# Designing a minibinder for a SWIM zinc finger protein

An arginine stands at the heart of this site, with polar and greasy binder side chains gathered around it. It belongs to the target, a SWIM zinc finger family protein from Enterocloster, and the binder is a helical miniprotein of 77 residues.

Target sequence: MINTATWNQWDDIHSTSEQLKRQKKACEKGLSPLEINESDCNAVFKGSSSKYTTTLSNCTCRDFALRKLPCKHMYRLAYELHLFNPPCEVASTDVPQLNKNEAMQIIKSVLTPEEQQIFGYFCYHCGNNNASEELFPIEFANKLIGANLACEVTDTAKLLKHLHISKVRKFLPPGTKSPRTKAELIDIVAPTVNNNDIIFPDEKKCLTLHPSVSHLGHTIHRQICIMYPDSEQEYV

Starting binder: SEELRRQFRSLSEELRAIEAGAENVDEEFEELLQEARDRLALMQEYFDEDGDEEEGEENLNEAFEAAMKVRREARRR

Nothing here is measured: every structure and outcome is a computed prediction.

That arginine is R222. At the start, binder Q7 on helix 1 meets it, as do E57, L60, N61 and F64 on helix 3. Each step changes the best binder so far, called the reference, and is compared with it.

## Step 1: E3->R/N61->S

What is the expected effect of E3->R/N61->S on binding?

Result: It is expected to diminish binding greatly, and the reference stays.

Binder E3, on helix 1, forms a salt bridge with target K100 and a hydrogen bond to Q223. Binder N61 rests against target H218 and T219 and hydrogen-bonds to T219 and R222. The variant has no reliable placement. Arginine may repel K100 and serine may be too short, but this step cannot separate the effects.

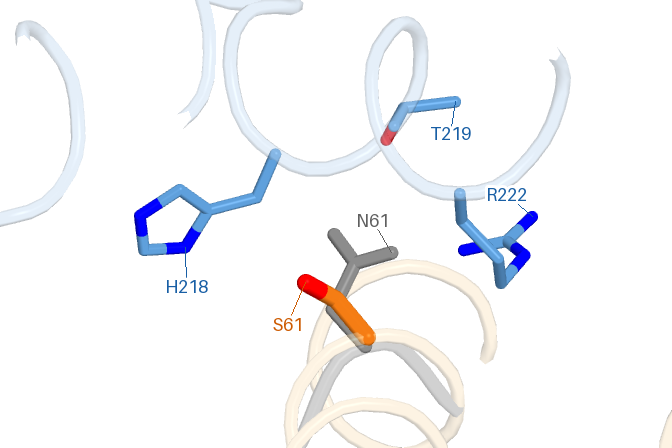
N61->S overlaid beside target H218, T219 and R222, with the old side chain gray, the new one orange and target residues blue. The close-ups each come from a single predicted structure, whose polar contacts are dashed; a bond that most other predictions lack is treated as absent in the text.

## Step 2: E3->K

How does E3->K compare with the reference in predicted affinity?

Result: It falls far short and is set aside.

Lysine puts a positive charge where the binder's glutamate pairs with target K100, and no dependable complex emerges. Turning an attraction into a repulsion is the likely cause.

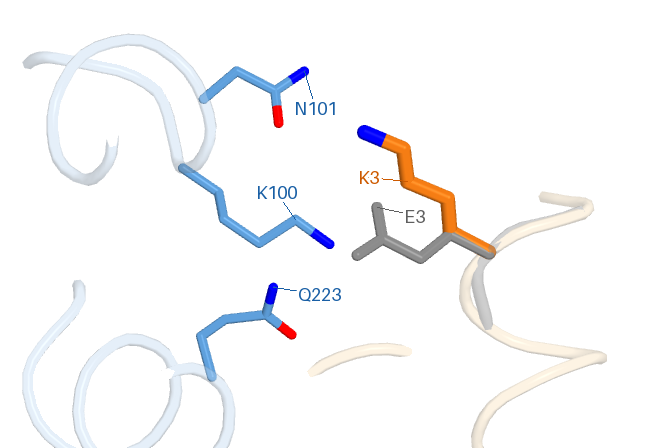
E3->K overlaid near target K100, N101 and Q223.

## Step 3: E3->R

Does E3->R alone undermine what the reference does well?

Result: Yes, it severely undermines predicted binding and is dropped.

As with lysine, the links to target K100 and Q223 give way to an uncertain pose, suggesting that positive charge is unwelcome here. This change suffices for a loss like that of step 1, so the effect of N61->S remains unknown.

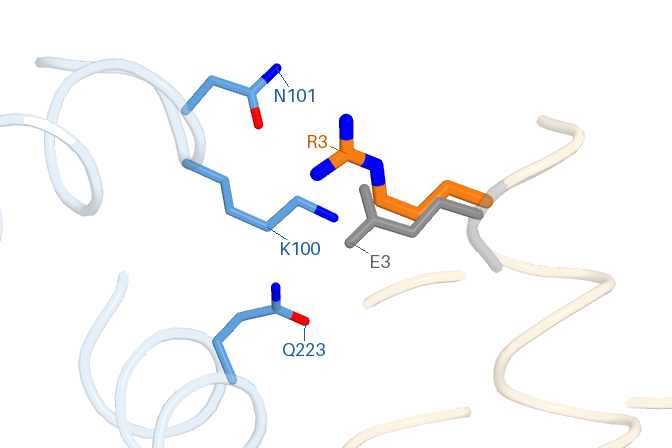
E3->R overlaid near target K100, N101 and Q223.

## Step 4: L4->R

What is the net effect of L4->R on binding?

Result: A large net loss is predicted, so the leucine stays.

Binder L4, on helix 1, only grazes target R222, yet the arginine variant cannot be placed with confidence. A light contact can still constrain a position: the new charge probably comes too close to R222.

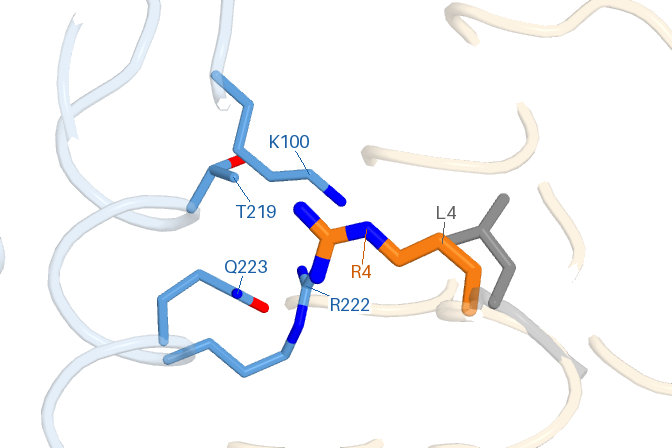
L4->R overlaid near target K100, T219, R222 and Q223.

## Step 5: E57->R/N61->T

What should E57->R/N61->T do to binding?

Result: It is expected to weaken binding sharply and is discarded.

Binder E57 forms salt bridges with target K100 and R222, both of which arginine would be expected to repel. Threonine lacks the amide with which binder N61 hydrogen-bonds to target T219 and R222. The pose becomes unreliable, and either change could be responsible.

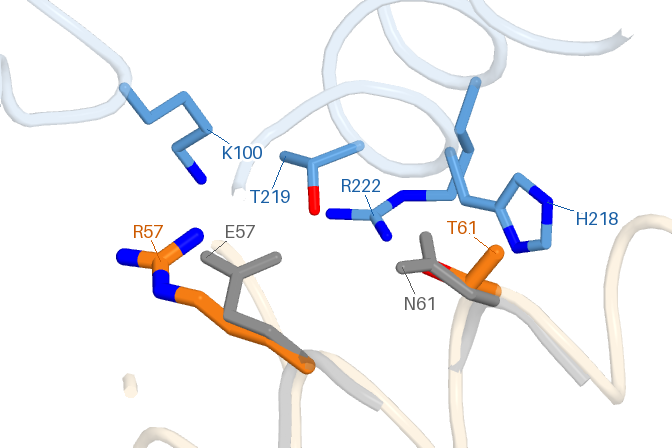
E57->R/N61->T overlaid near target K100, H218, T219 and R222.

## Step 6: E57->R/F64->M

How does the modelled affinity of E57->R/F64->M compare with the reference?

Result: It falls well below the reference, which stays.

Along with the charge reversal facing target K100 and R222, a flexible methionine replaces the flat ring that binder F64 lays against R222 and C225. No convincing pose results. E57->R is the common suspect in steps 5 and 6, but neither isolates it.

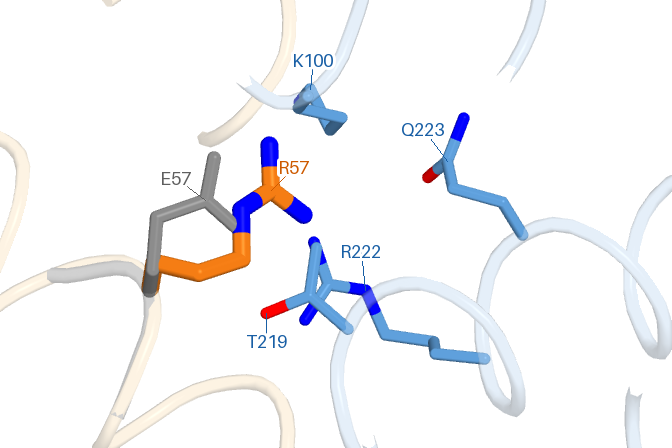
E57->R overlaid near target K100, T219, R222 and Q223.

## Step 7: A17->K/E62->K

Does A17->K/E62->K undermine the reference?

Result: No, it keeps pace in predicted binding, though it is not carried forward.

Binder positions 17, on helix 1, and 62, on helix 3, hold no lasting target contact before or after, although the pose shifts. Added positive charge seems tolerable where it does not engage the target.

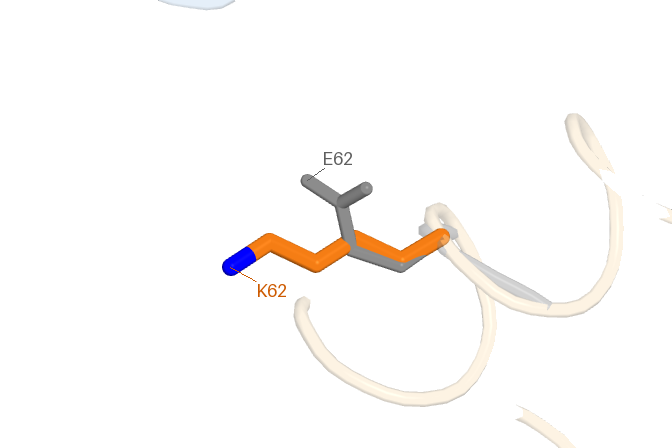
E62->K, with no target residue close enough to draw.

## Step 8: F29->L/N59->D

What net effect does F29->L/N59->D have on binding?

Result: A net gain is predicted, and the variant becomes the reference.

Binder position 29, on helix 2, stays clear of the target. On helix 3, N59 has no stable partner, whereas D59 forms a salt bridge with target R62. Binder E49 also gains a bridge to R62, D52 settles against target S48, and E55 hydrogen-bonds to the S48 backbone. The new acid plausibly anchors this patch, though F29->L may contribute.

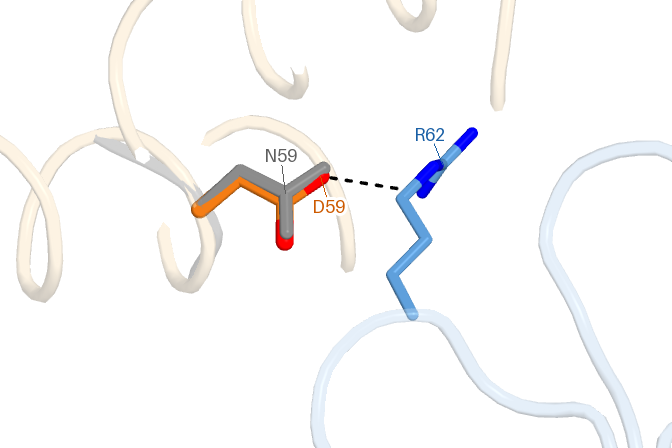
N59->D beside target R62.

## Step 9: L42->I

What effect on binding is expected from L42->I?

Result: It is expected to diminish binding, so L42 stays.

Binder L42, on helix 2, nestles against target R62 and L66, while isoleucine keeps no regular contact. Binder E49 also loses target R62, E55 loses Y52, and E65 loses K21. These side chains are equal in size, so shape probably matters: isoleucine branches nearer the backbone and may not reach the same surface.

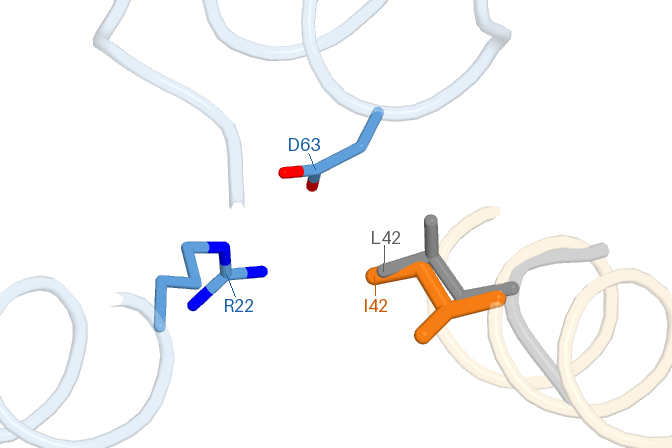
L42->I near target R22 and D63.

## Step 10: A67->L

How does A67->L compare with the reference in computed affinity?

Result: It outperforms the reference and takes its place.

Neither side chain at this helix 3 position holds a target contact. Next door, binder M68 gains packing against target H221, while D52 loses its touch on target S48. Leucine may help indirectly by adjusting how the helix sits, but the contacts do not establish this.

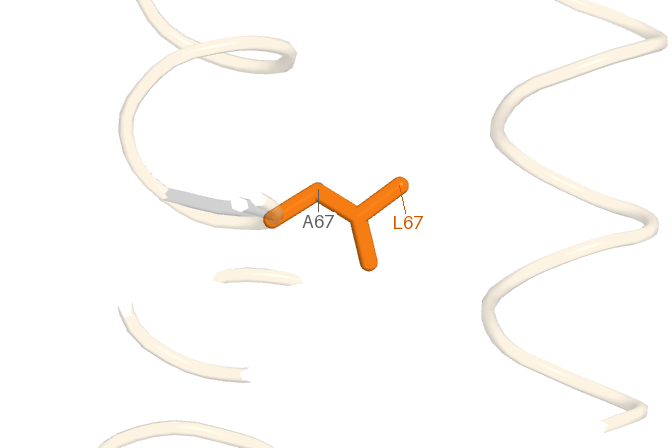
A67->L, with no target residue close enough to draw.

## Step 11: D59->T

Does D59->T undermine the reference's hold on the target?

Result: Yes, predicted binding weakens, and D59 is retained.

Neutral threonine gives up the salt bridge to target R62, and the pose shifts. Binder R39 loses its bridge to target D63, along with its unfavorable closeness to R22 and R67. Neither asparagine nor threonine engages R62, which supports a need for negative charge at binder position 59.

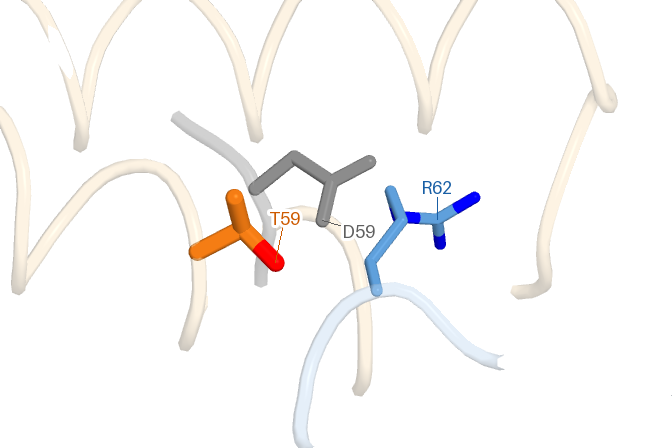
D59->T beside target R62.

## Step 12: E65->L/K69->R

What is the net effect of E65->L/K69->R on binding?

Result: A heavy net loss is predicted, and neither change is kept.

On helix 3, binder E65 pairs with target K21 and leans on H218, while binder K69 pairs with target E18. The variant has no trustworthy pose. Leucine removes a charge and arginine preserves one, making E65->L the likelier cause, though unproven.

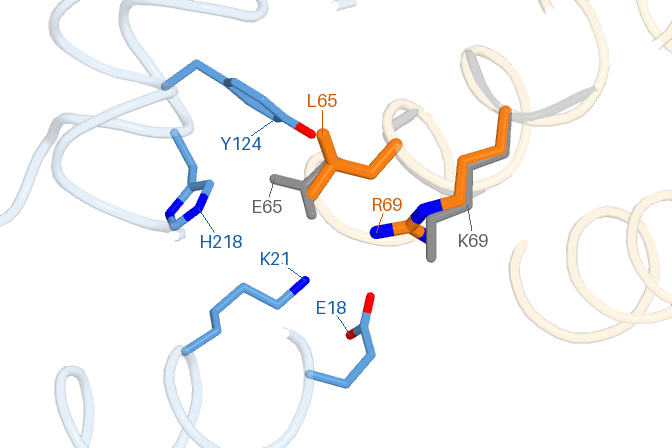
E65->L/K69->R overlaid near target E18, K21, Y124 and H218.

## Step 13: E49->K

What is E49->K expected to do to binding?

Result: It is expected to enhance binding and becomes the reference.

Binder E49, on helix 2, hydrogen-bonds to target S49 and bridges to R62. Lysine keeps neither link, while far along the binder R71 gains a salt bridge with target E232. The local contacts do not explain the gain. Binder E49 may be dispensable because D59 also pairs with R62.

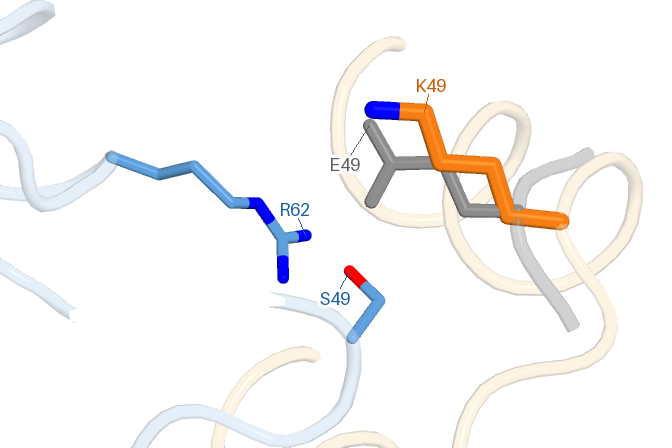
E49->K near target S49 and R62.

## Step 14: E58->R

Where does E58->R stand against the reference in predicted affinity?

Result: It falls far behind and is left out.

Binder E58, on helix 3, forms salt bridges with target K25 and K72. With arginine, the placement becomes uncertain, probably because a positive side chain now faces those lysines.

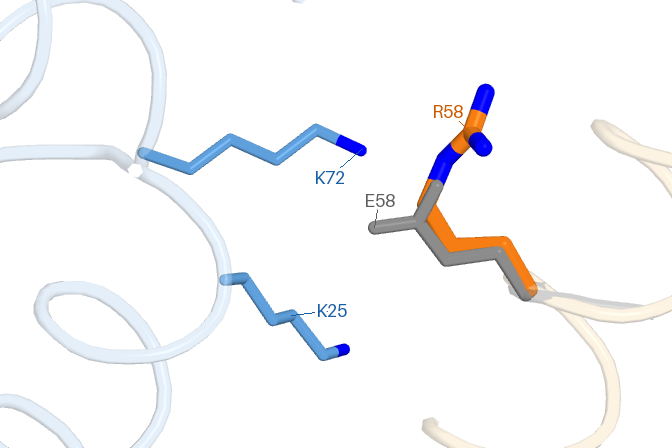
E58->R overlaid near target K25 and K72.

## Step 15: E65->K

Does E65->K undermine what the reference achieves?

Result: Yes, predicted binding suffers badly, so E65 stays.

Binder E65 bridges to target K21 but also lies near the like-charged E18. Lysine might seem to suit E18, yet no credible pose emerges. Together with step 12, this suggests that the attraction to K21 matters more than the nearby repulsion.

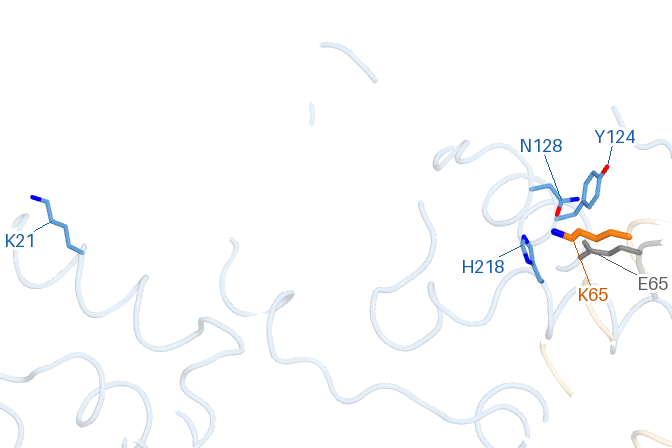
E65->K near target K21, Y124, N128 and H218.

## Step 16: L60->R

What net change in binding follows from L60->R?

Result: A large net loss is predicted, and the reference is unchanged.

Binder L60, on helix 3, lies against target R222, and the variant has no dependable placement. Arginine's hydrocarbon stem offers a surface for greasy side chains, so replacing leucine with another arginine likely trades packing for repulsion.

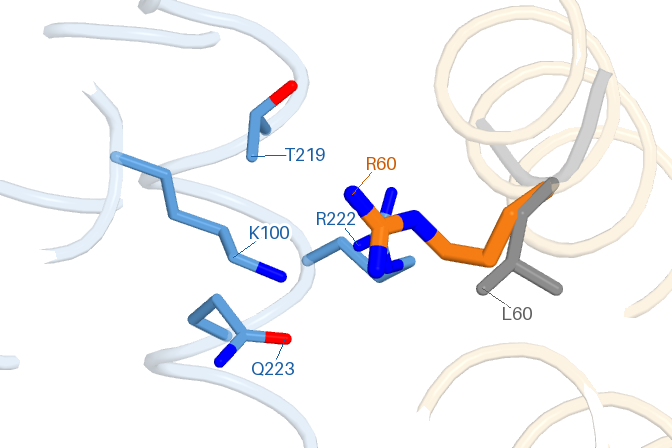
L60->R overlaid near target K100, T219, R222 and Q223.

## The final design

The best binder is the reference from step 13, carrying F29->L/E49->K/N59->D/A67->L. It is predicted to bind far better than the start, with a confidently modelled interface.

Final binder: SEELRRQFRSLSEELRAIEAGAENVDEELEELLQEARDRLALMQEYFDKDGDEEEGEEDLNEAFEALMKVRREARRR

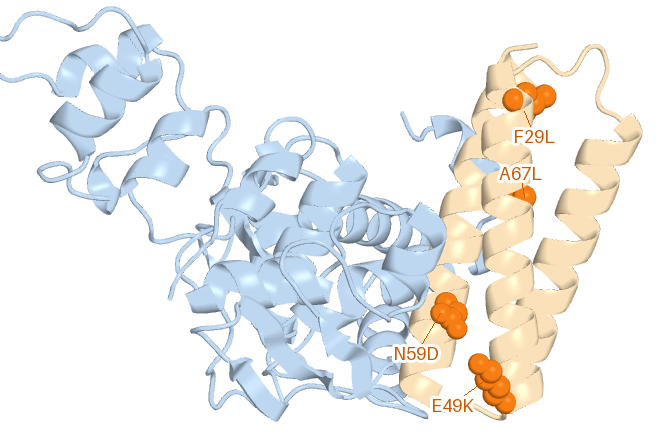
The final complex, with the target pale blue, the binder pale orange and the side chains that differ from the start as orange spheres.

## What this target wants

The predictions favor acids facing the target's positive charges: binder E3 at K100, E57 at K100 and R222, E58 at K25 and K72, D59 at R62, and E65 at K21. Binder E62 also reaches target K21, R22 and K25 in the final model, though it tolerates lysine in the earlier setting of step 7.

Around target R222, the models favor keeping greasy binder L60 and F64 and the hydrogen-bonding amides Q7 and N61. Of these, only L60 is changed alone, as E57 never is. Against target R62, binder position 42 does better with leucine than isoleucine. Leucine at 67 and lysine at 49 seem to help indirectly, accompanied by contacts from binder M68 to target H221 and from R71 to E232.

The predictions argue against positive side chains at binder positions 3, 4, 58, 60 and 65, and probably 57, and against neutralizing D59. Positive charge fits better away from the interface or opposite a target acid, as with binder K69 at E18 and R71 at E232.